Biochemist: Which surface does this minibinder cover? The target is a DUF3108 domain-containing protein from Flavobacteriaceae.

Target sequence: MKNTILTILFCGIFQMVTAQNYIPTIKNNTELHYICKLHGQTRTLTLTTKIAYDKLVFDLDTRGVKSSIVILPEALKNGTELSYNQGEFAPVLNLKPTETFFMISQSAYQDLLKNDKFIYNNTTYVLDKNEDKNGAVIDGKSIDALHVIAQIDETEMWIVKNPEYPLICKITKNPLGINWTLVKIVDK

Starting binder: SKKEKLKELFRQFTAAREELAEVEKKAAAAGAKPQTLFGYGDKDNPDHRRIAELKARIMELRKQIQNV

Predicted structure:
Amino acid sequence: MKNTILTILFCGIFQMVTAQNYIPTIKNNTELHYICKLHGQTRTLTLTTKIAYDKLVFDLDTRGVKSSIVILPEALKNGTELSYNQGEFAPVLNLKPTETFFMISQSAYQDLLKNDKFIYNNTTYVLDKNEDKNGAVIDGKSIDALHVIAQIDETEMWIVKNPEYPLICKITKNPLGINWTLVKIVDK
Amino acid sequence: SKKEKLKELFRQFTAAREELAEVEKKAAAAGAKPQTLFGYGDKDNPDHRRIAELKARIMELRKQIQNV
Repeated sequence: MKNTILTILFCGIFQMVTAQNYIPTIKNNTELHYICKLHGQTRTLTLTTKIAYDKLVFDLDTRGVKSSIVILPEALKNGTELSYNQGEFAPVLNLKPTETFFMISQSAYQDLLKNDKFIYNNTTYVLDKNEDKNGAVIDGKSIDALHVIAQIDETEMWIVKNPEYPLICKITKNPLGINWTLVKIVDK
Repeated sequence: SKKEKLKELFRQFTAAREELAEVEKKAAAAGAKPQTLFGYGDKDNPDHRRIAELKARIMELRKQIQNV
């Protein structure tokens, strides 16, 4: 009887140990490792972050091709479109003041929190209220992320719950054929 | 009508997505080296130019559907 009671309490306590979802910290020299599904091909891609005041730069490396992607402070705060650069690689790519890269803007994230939706690239994305769909697995760990679905098509995104750097850690079913998953974060 | 306009826009959207998938499959089978972050950017390759055109068309159709 005593051993049975201890077992029940231990199992109850064990069930109450909730996974505290990991919220990535984005610092200078943070490495973000992606698997990209591009036009039926799989490619690896690494973004290394550089933060200078309110400017964010991604040093991109994919199969030895290198580029610096510059997100302007205005875009970080108030951007409205995700860059899907279709041109040749440049050593430095300065994005438009409206463009972000691999993330939504801080204001779009606030709209998501406040209104359960945001508009990006002229498309409404709606918060999935099914909490079982939230979160994403990165390096074997559950991260704290919000699942959103495009209103007019089947595009899905997972937005990291970091108000300063709301990464799109996963995108699937993009009609442009451009999808990715963040699979590893390395802090230095 | 609004309903007929949406029906036509979604038809064009589906057609553009289907063509994009076919041209991308063709380009991948040809073994082209990646020339852009997101794939095929050889300006002298007509398939690569068509891929870029189709992606721009898909983005524009999303905008038009959103605003009907």

Structural biologist: Mostly loops, with some neighbouring strands. The binder's two helices lie across target H39, I152, P175 and L176, and the loop between them reaches target Y84, F102 and W180. The structures and binding outcomes are all predictions, with no measurements behind them.

Biochemist: The first round makes the replacement A21H, in helix 1. What is the predicted effect on binding?

Structural biologist: None. Neither alanine nor histidine makes lasting contact with the target here, so the starting binder remains the working design.

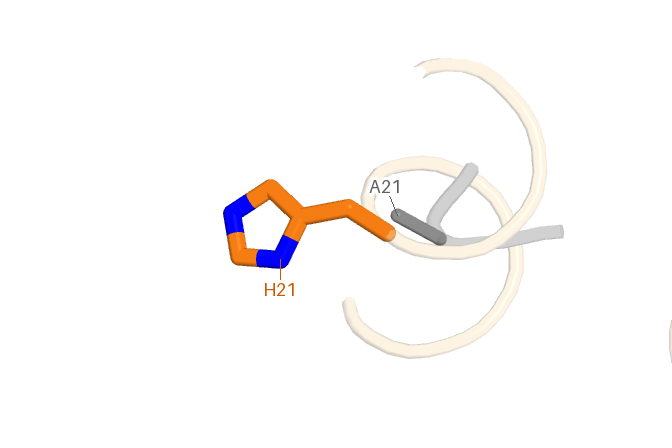
A21H, with the old side chain gray and the new one orange; target residues, blue in these close-ups, are too distant to appear. In every panel, a dashed line is a polar contact in that particular model; the description keeps to bonds found in a majority of the models.

Biochemist: Is predicted binding lower or higher after A28N and R62T?

Structural biologist: Much lower, so both are dropped. Binder R62, in helix 2, forms a salt bridge with target D153 and hydrogen bonds with Y125 and T155. Threonine is short and uncharged, and only touches target I152. That loss probably outweighs the new hydrogen bond from binder N28 to target Q41.

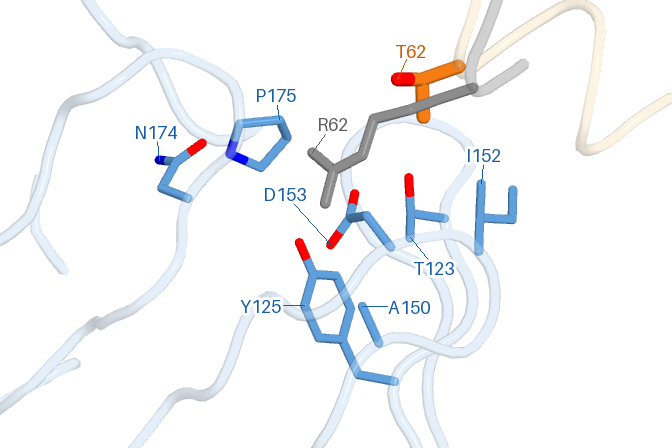
R62T beside target Y125, I152, D153 and P175.

Biochemist: Is modelled binding gained or reduced with L20F and E24D?

Structural biologist: Neither, and we keep neither. In helix 1, phenylalanine extends leucine's contact with target L176 to H39 and G177, while aspartate preserves the hydrogen bond to H39. Binder F13 loses touch with target P175, among other losses that may offset the gains.

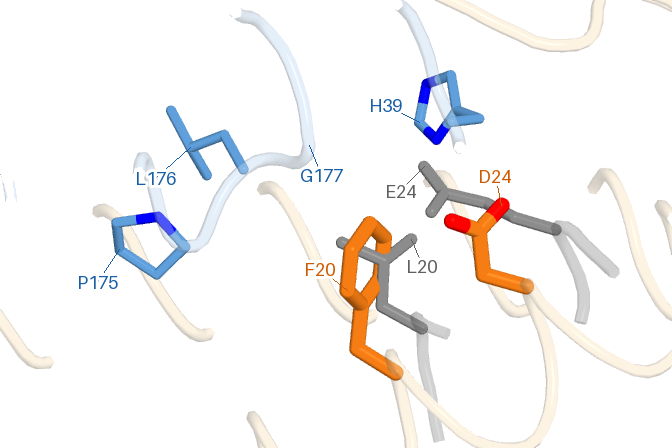
L20F and E24D near target H39, P175, L176 and G177.

Biochemist: Hypothetically, would L37P with K55R make binding worse or better?

Structural biologist: Better, by prediction, and both enter the working design. Arginine, in helix 2, keeps lysine's hydrogen bond to target Q86 and gives up H39, but reaches I178 and bonds to the L176 backbone. Proline retains target L60 while losing F89 and F101; it may stiffen the binder's loop. Either replacement could be responsible.

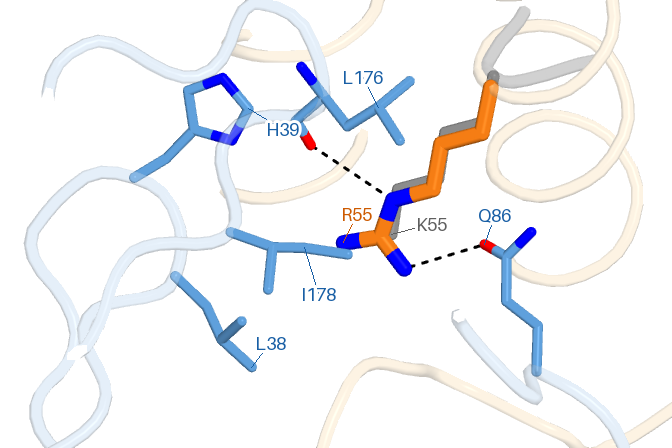
K55R among target H39, Q86, L176 and I178.

Biochemist: Would you expect R55E with K63S to destabilise the complex?

Structural biologist: Yes, it is likely destabilised, so we discard them. Glutamate bonds to target H39 but loses Q86, I178 and the L176 backbone, whose carbonyl it cannot donate a hydrogen bond to. Binder F38 also parts from target W180. Serine's new hydrogen bond to target N122 apparently cannot compensate.

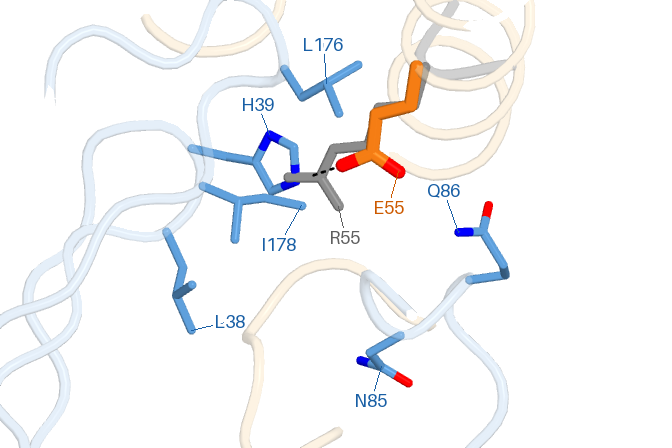
R55E near target H39, Q86, L176 and I178.

Biochemist: I wonder whether E24D, F38Y, R62Q and I65K make a weaker binder.

Structural biologist: Yes, weaker in the prediction, and none stays. Binder F38 sits among target Y84, F101, F102, I178 and W180; tyrosine brings a hydroxyl into that greasy pocket and loses W180. Glutamine reduces the network at binder position 62 to a hydrogen bond with target D153. Both are plausible costs, although aspartate holds target H39 and lysine adds a bond to the I152 backbone.

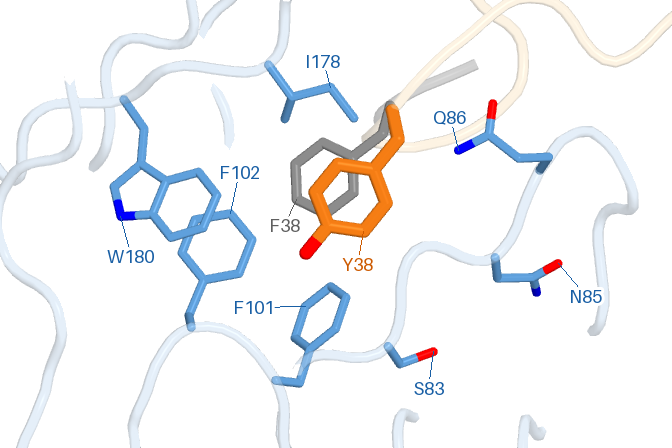
F38Y among target F101, F102, I178 and W180.

Biochemist: What is the predicted consequence of L20I, E24I, R62N and Q66D, in brief?

Structural biologist: A steep decline, so we leave them. The variant cannot be placed reliably, which leaves only the old contacts to reason from. Asparagine is probably too short to replace binder R62, isoleucine lacks E24's ability to hydrogen-bond to target H39, and aspartate may disrupt binder Q66's bonds to target T124.

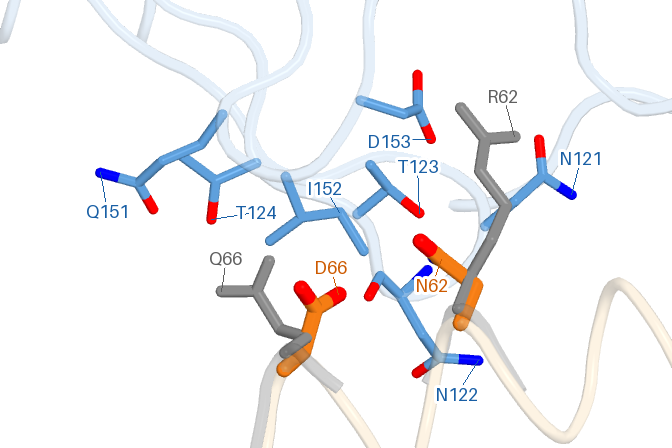
R62N and Q66D laid onto the earlier pose, near target T124, I152 and D153.

Biochemist: With A21H on the current working design, is computed binding lower or higher?

Structural biologist: Essentially the same, and alanine stays. It now touches target H39, and histidine simply does likewise. A salt bridge appears between binder K43 and target E88, without evident benefit.

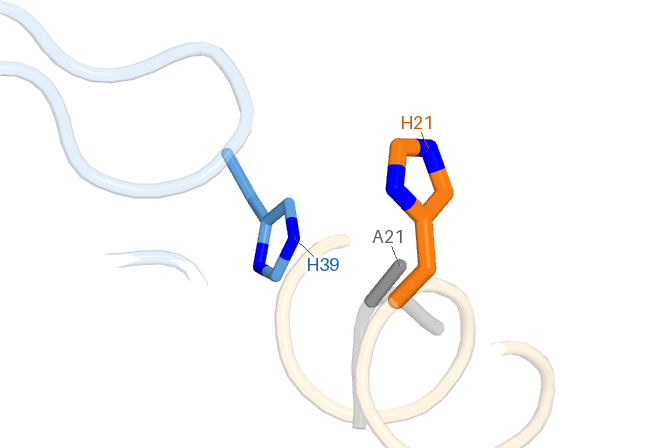
A21H beside target H39.

Biochemist: Is predicted binding gained or reduced with A21T, Q35Y, F38M and Q66L?

Structural biologist: Greatly reduced, and the set is dropped. No dependable binding position emerges. Methionine lacks the flat ring that binder F38 puts in the aromatic pocket, and leucine's side chain cannot hydrogen-bond to target T124. These seem likelier causes than binder positions 21 and 35, which had little contact.

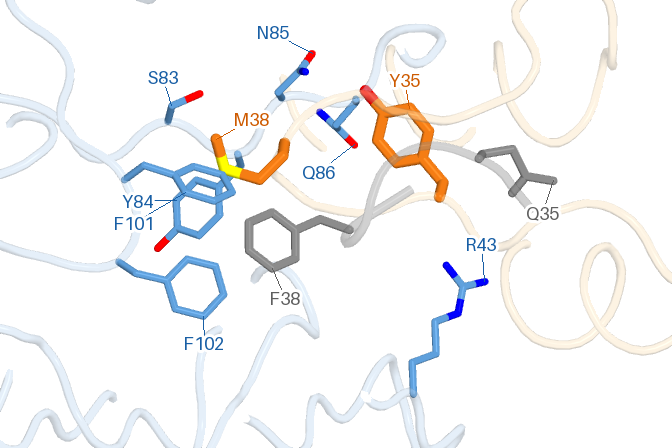
F38M and Q35Y laid onto the earlier pose, near target R43, Y84, F101 and F102.

Biochemist: Would F13H, L20I, A21L and R55H make modelled binding worse or better?

Structural biologist: Worse, so the working design stands. Helix 1 loosens: binder H13 loses target D153, I20 only grazes H39, P175 and L176, and L21 loses H39. Binder H55 keeps target Q86 and gains Y84, but misses I178 and the L176 backbone. The cost may be spread among them.

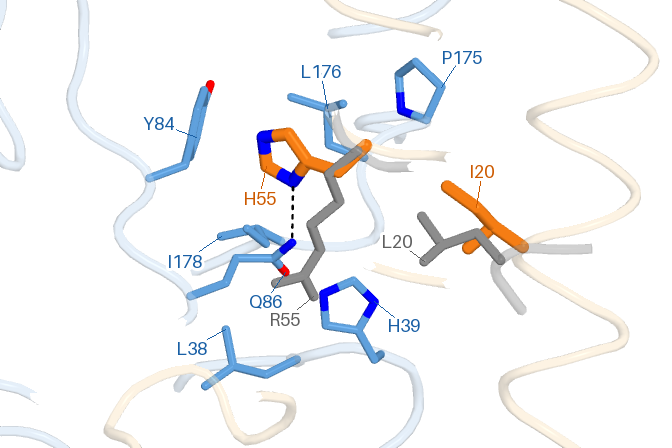
R55H and L20I near target H39, Y84, Q86 and L176.

Biochemist: Would you expect R17K to destabilise the complex?

Structural biologist: No, stability likely stays the same, and arginine remains. Lysine still lies against target P175 but loses the salt bridge to E154, suggesting that this bridge contributes little.

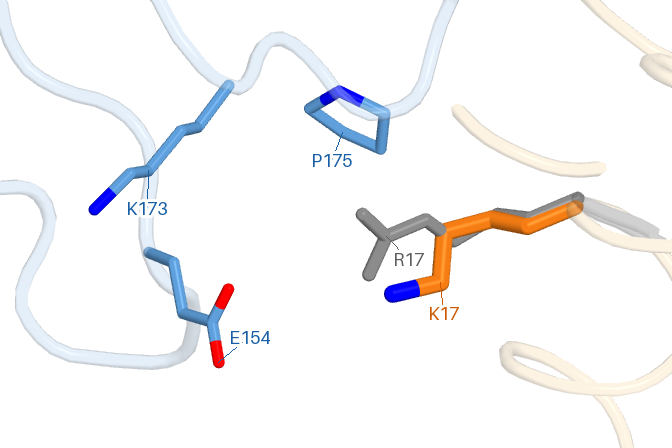
R17K near target E154, K173 and P175.

Biochemist: Might R17F with E24R make a weaker binder?

Structural biologist: Yes, far weaker as predicted, so both go. Phenylalanine keeps target P175 and loses the seemingly dispensable E154 bridge. Arginine still touches target H39, now bonding to its backbone, and binder R62 loses target Y125. Charge reversal at binder position 24 may matter, but these contacts don't explain so large a drop.

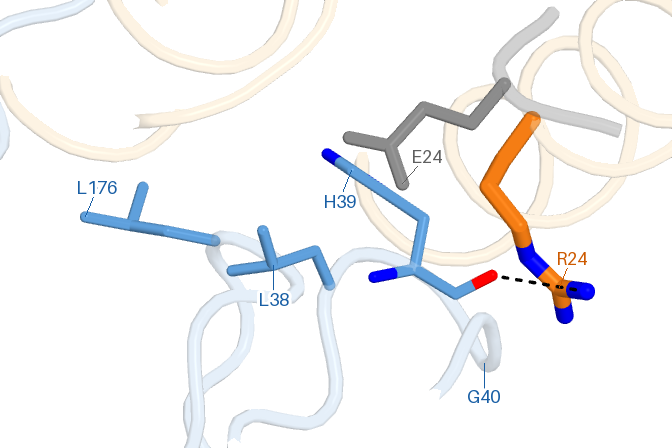
E24R near target L38, H39, G40 and L176.

Biochemist: What is the computed effect of R55Q?

Structural biologist: None. Glutamine keeps the hydrogen bonds to target Q86 and the L176 backbone, trading I178 for H39. Arginine stays, but its charge looks optional. Binder R62 again loses target Y125, here without apparent cost.

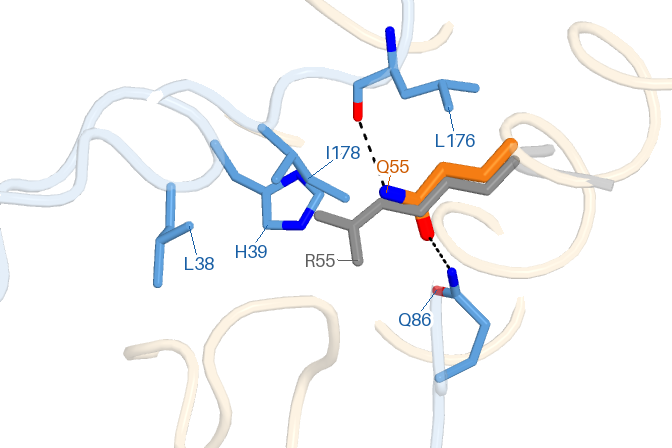
R55Q among target H39, Q86, L176 and I178.

Biochemist: Is predicted binding lower or higher after E24K, P34A, Q35R and F38A?

Structural biologist: Far lower, and none is kept. Binder A38 touches only target I178, leaving the aromatic pocket largely empty, which is the likeliest cause. Binder K24 still bonds to target H39, A34 remains marginal, and R35 gains a salt bridge to target E88 that fails to rescue the variant.

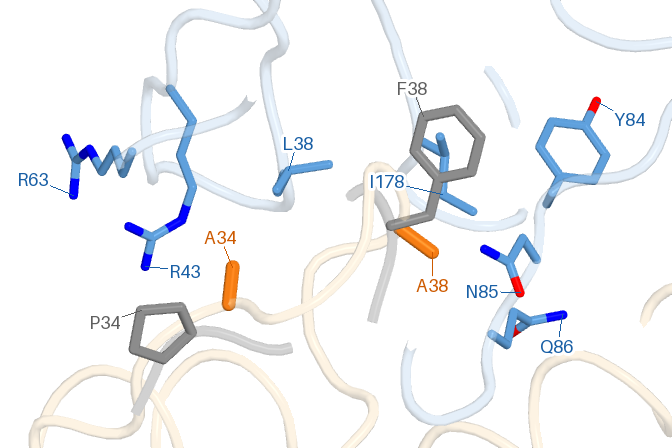
F38A and P34A near target R43, R63, Y84 and I178.

Biochemist: Is modelled binding gained or reduced with I58V, in helix 2?

Structural biologist: Gained, and valine joins the working design. It touches target P175 and L176 just as isoleucine does. Elsewhere, binder P37, F38 and Y40 gain target L45, C36 and L38 respectively, while F38 loses F101 and binder R55 loses its bond to the L176 backbone. The smaller side chain may let the binder settle more favorably.

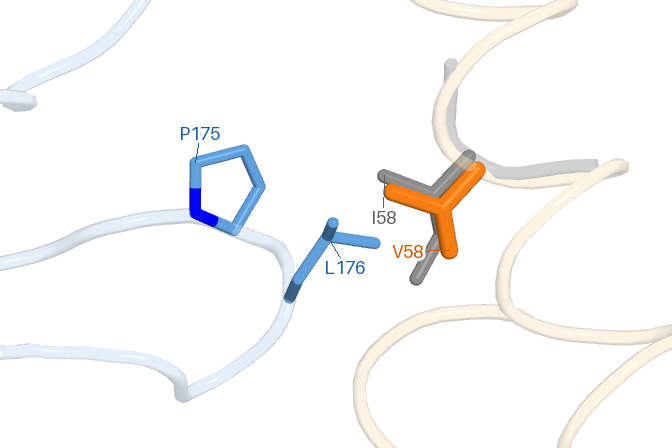
I58V against target P175 and L176.

Biochemist: Hypothetically, would A21H, E24L, K25A and A27I make binding worse or better?

Structural biologist: Better, the prediction says, and all four are carried forward. Histidine now touches target P175 and bonds to its backbone, besides meeting H39. Leucine gives up the hydrogen bond to H39 but still rests against it. Binder A25 only brushes H39, and I27 makes no lasting contact. Binder A28 and A32 engage target G40 and Q41, and R55 regains its backbone bond. Since A21H alone made no difference earlier, its new surroundings may matter.

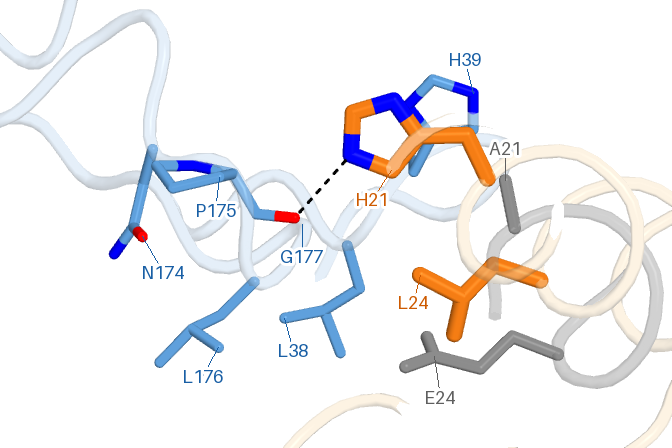
E24L and A21H near target H39, P175 and L176.

Biochemist: Would you expect R62F to destabilise the complex?

Structural biologist: Yes, likely severely, so arginine stays. The variant finds no reliable placement. A phenyl ring can supply neither the salt bridge to target D153 nor the hydrogen bonds to Y125 and T155. As a lone replacement, this is direct support for the importance of binder R62.

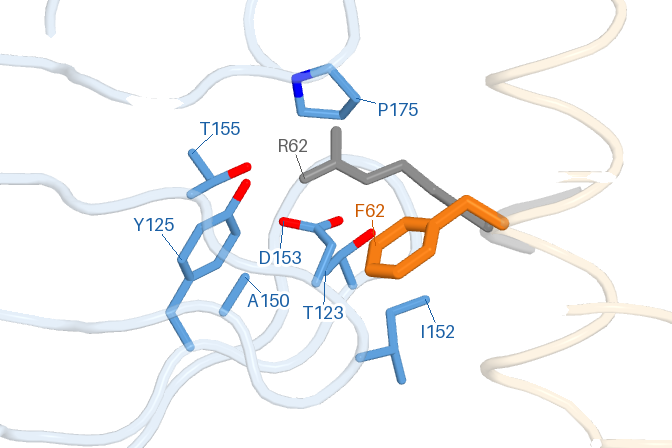
R62F laid onto the earlier pose, near target Y125, D153, T155 and P175.

Biochemist: I wonder whether F38L, K43R, R55K and R62H make a weaker binder.

Structural biologist: Yes, much weaker in prediction, with no trustworthy arrangement of the complex, so all are dropped. Arginine could still pair with target E88, and lysine served at binder position 55 originally. More probably, leucine underfills the pocket and histidine, short and mostly neutral, cannot replace binder R62.

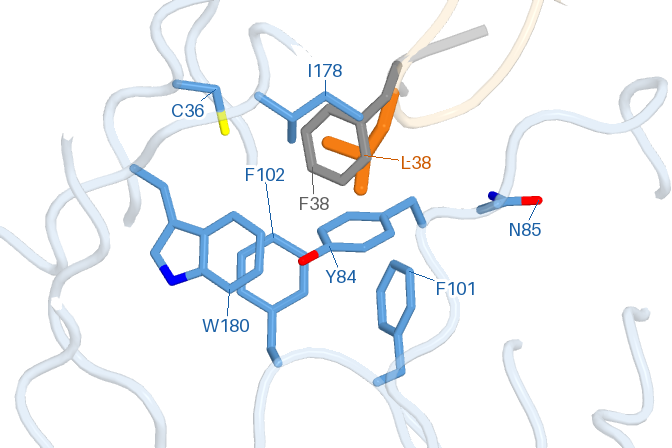
F38L laid onto the earlier pose, among target Y84, F102, I178 and W180.

Biochemist: Which design is best overall?

Structural biologist: The one carrying A21H, E24L, K25A, A27I, L37P, K55R and I58V. It is predicted to bind far better than the start, with a confidently modelled interface.

Final binder: SKKEKLKELFRQFTAAREELHEVLAKIAAAGAKPQTPFGYGDKDNPDHRRIAELRARVMELRKQIQNV

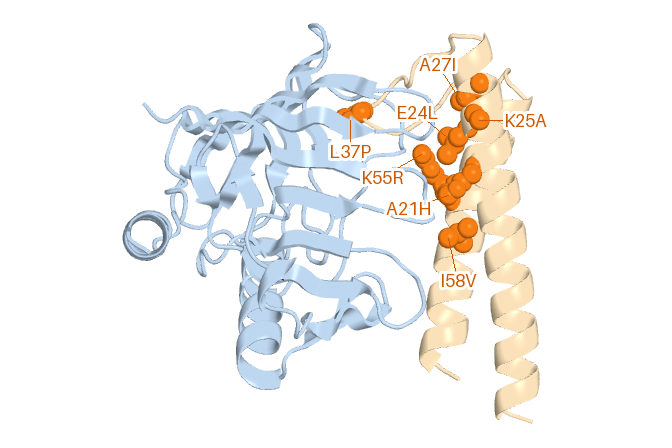
The final complex, with the target pale blue, the binder pale orange and side chains that differ from the start as orange spheres.

Biochemist: What does this target want from a binder?

Structural biologist: The predictions favor arginine at binder position 62, reaching target D153 and its polar neighbours, and phenylalanine at 38, in the pocket by target Y84, F102, I178 and W180. Every variant replacing either fares worse, though F38 never changes alone.

Around target P175 and L176, they favor valine over isoleucine at binder position 58, and a long hydrogen-bond donor at 55, arginine or glutamine, that also reaches target Q86. Binder H21 and L24 suit target H39 as part of a group, and P37 succeeds alongside R55. Binder Q66, bonded to target T124, seems worth keeping.

Avoid shortening or neutralising binder R62, or shrinking F38 or making it polar. On less direct evidence, avoid an acid at 55 and a positive charge at 24. An added salt bridge at the rim is no guarantee of better predicted binding.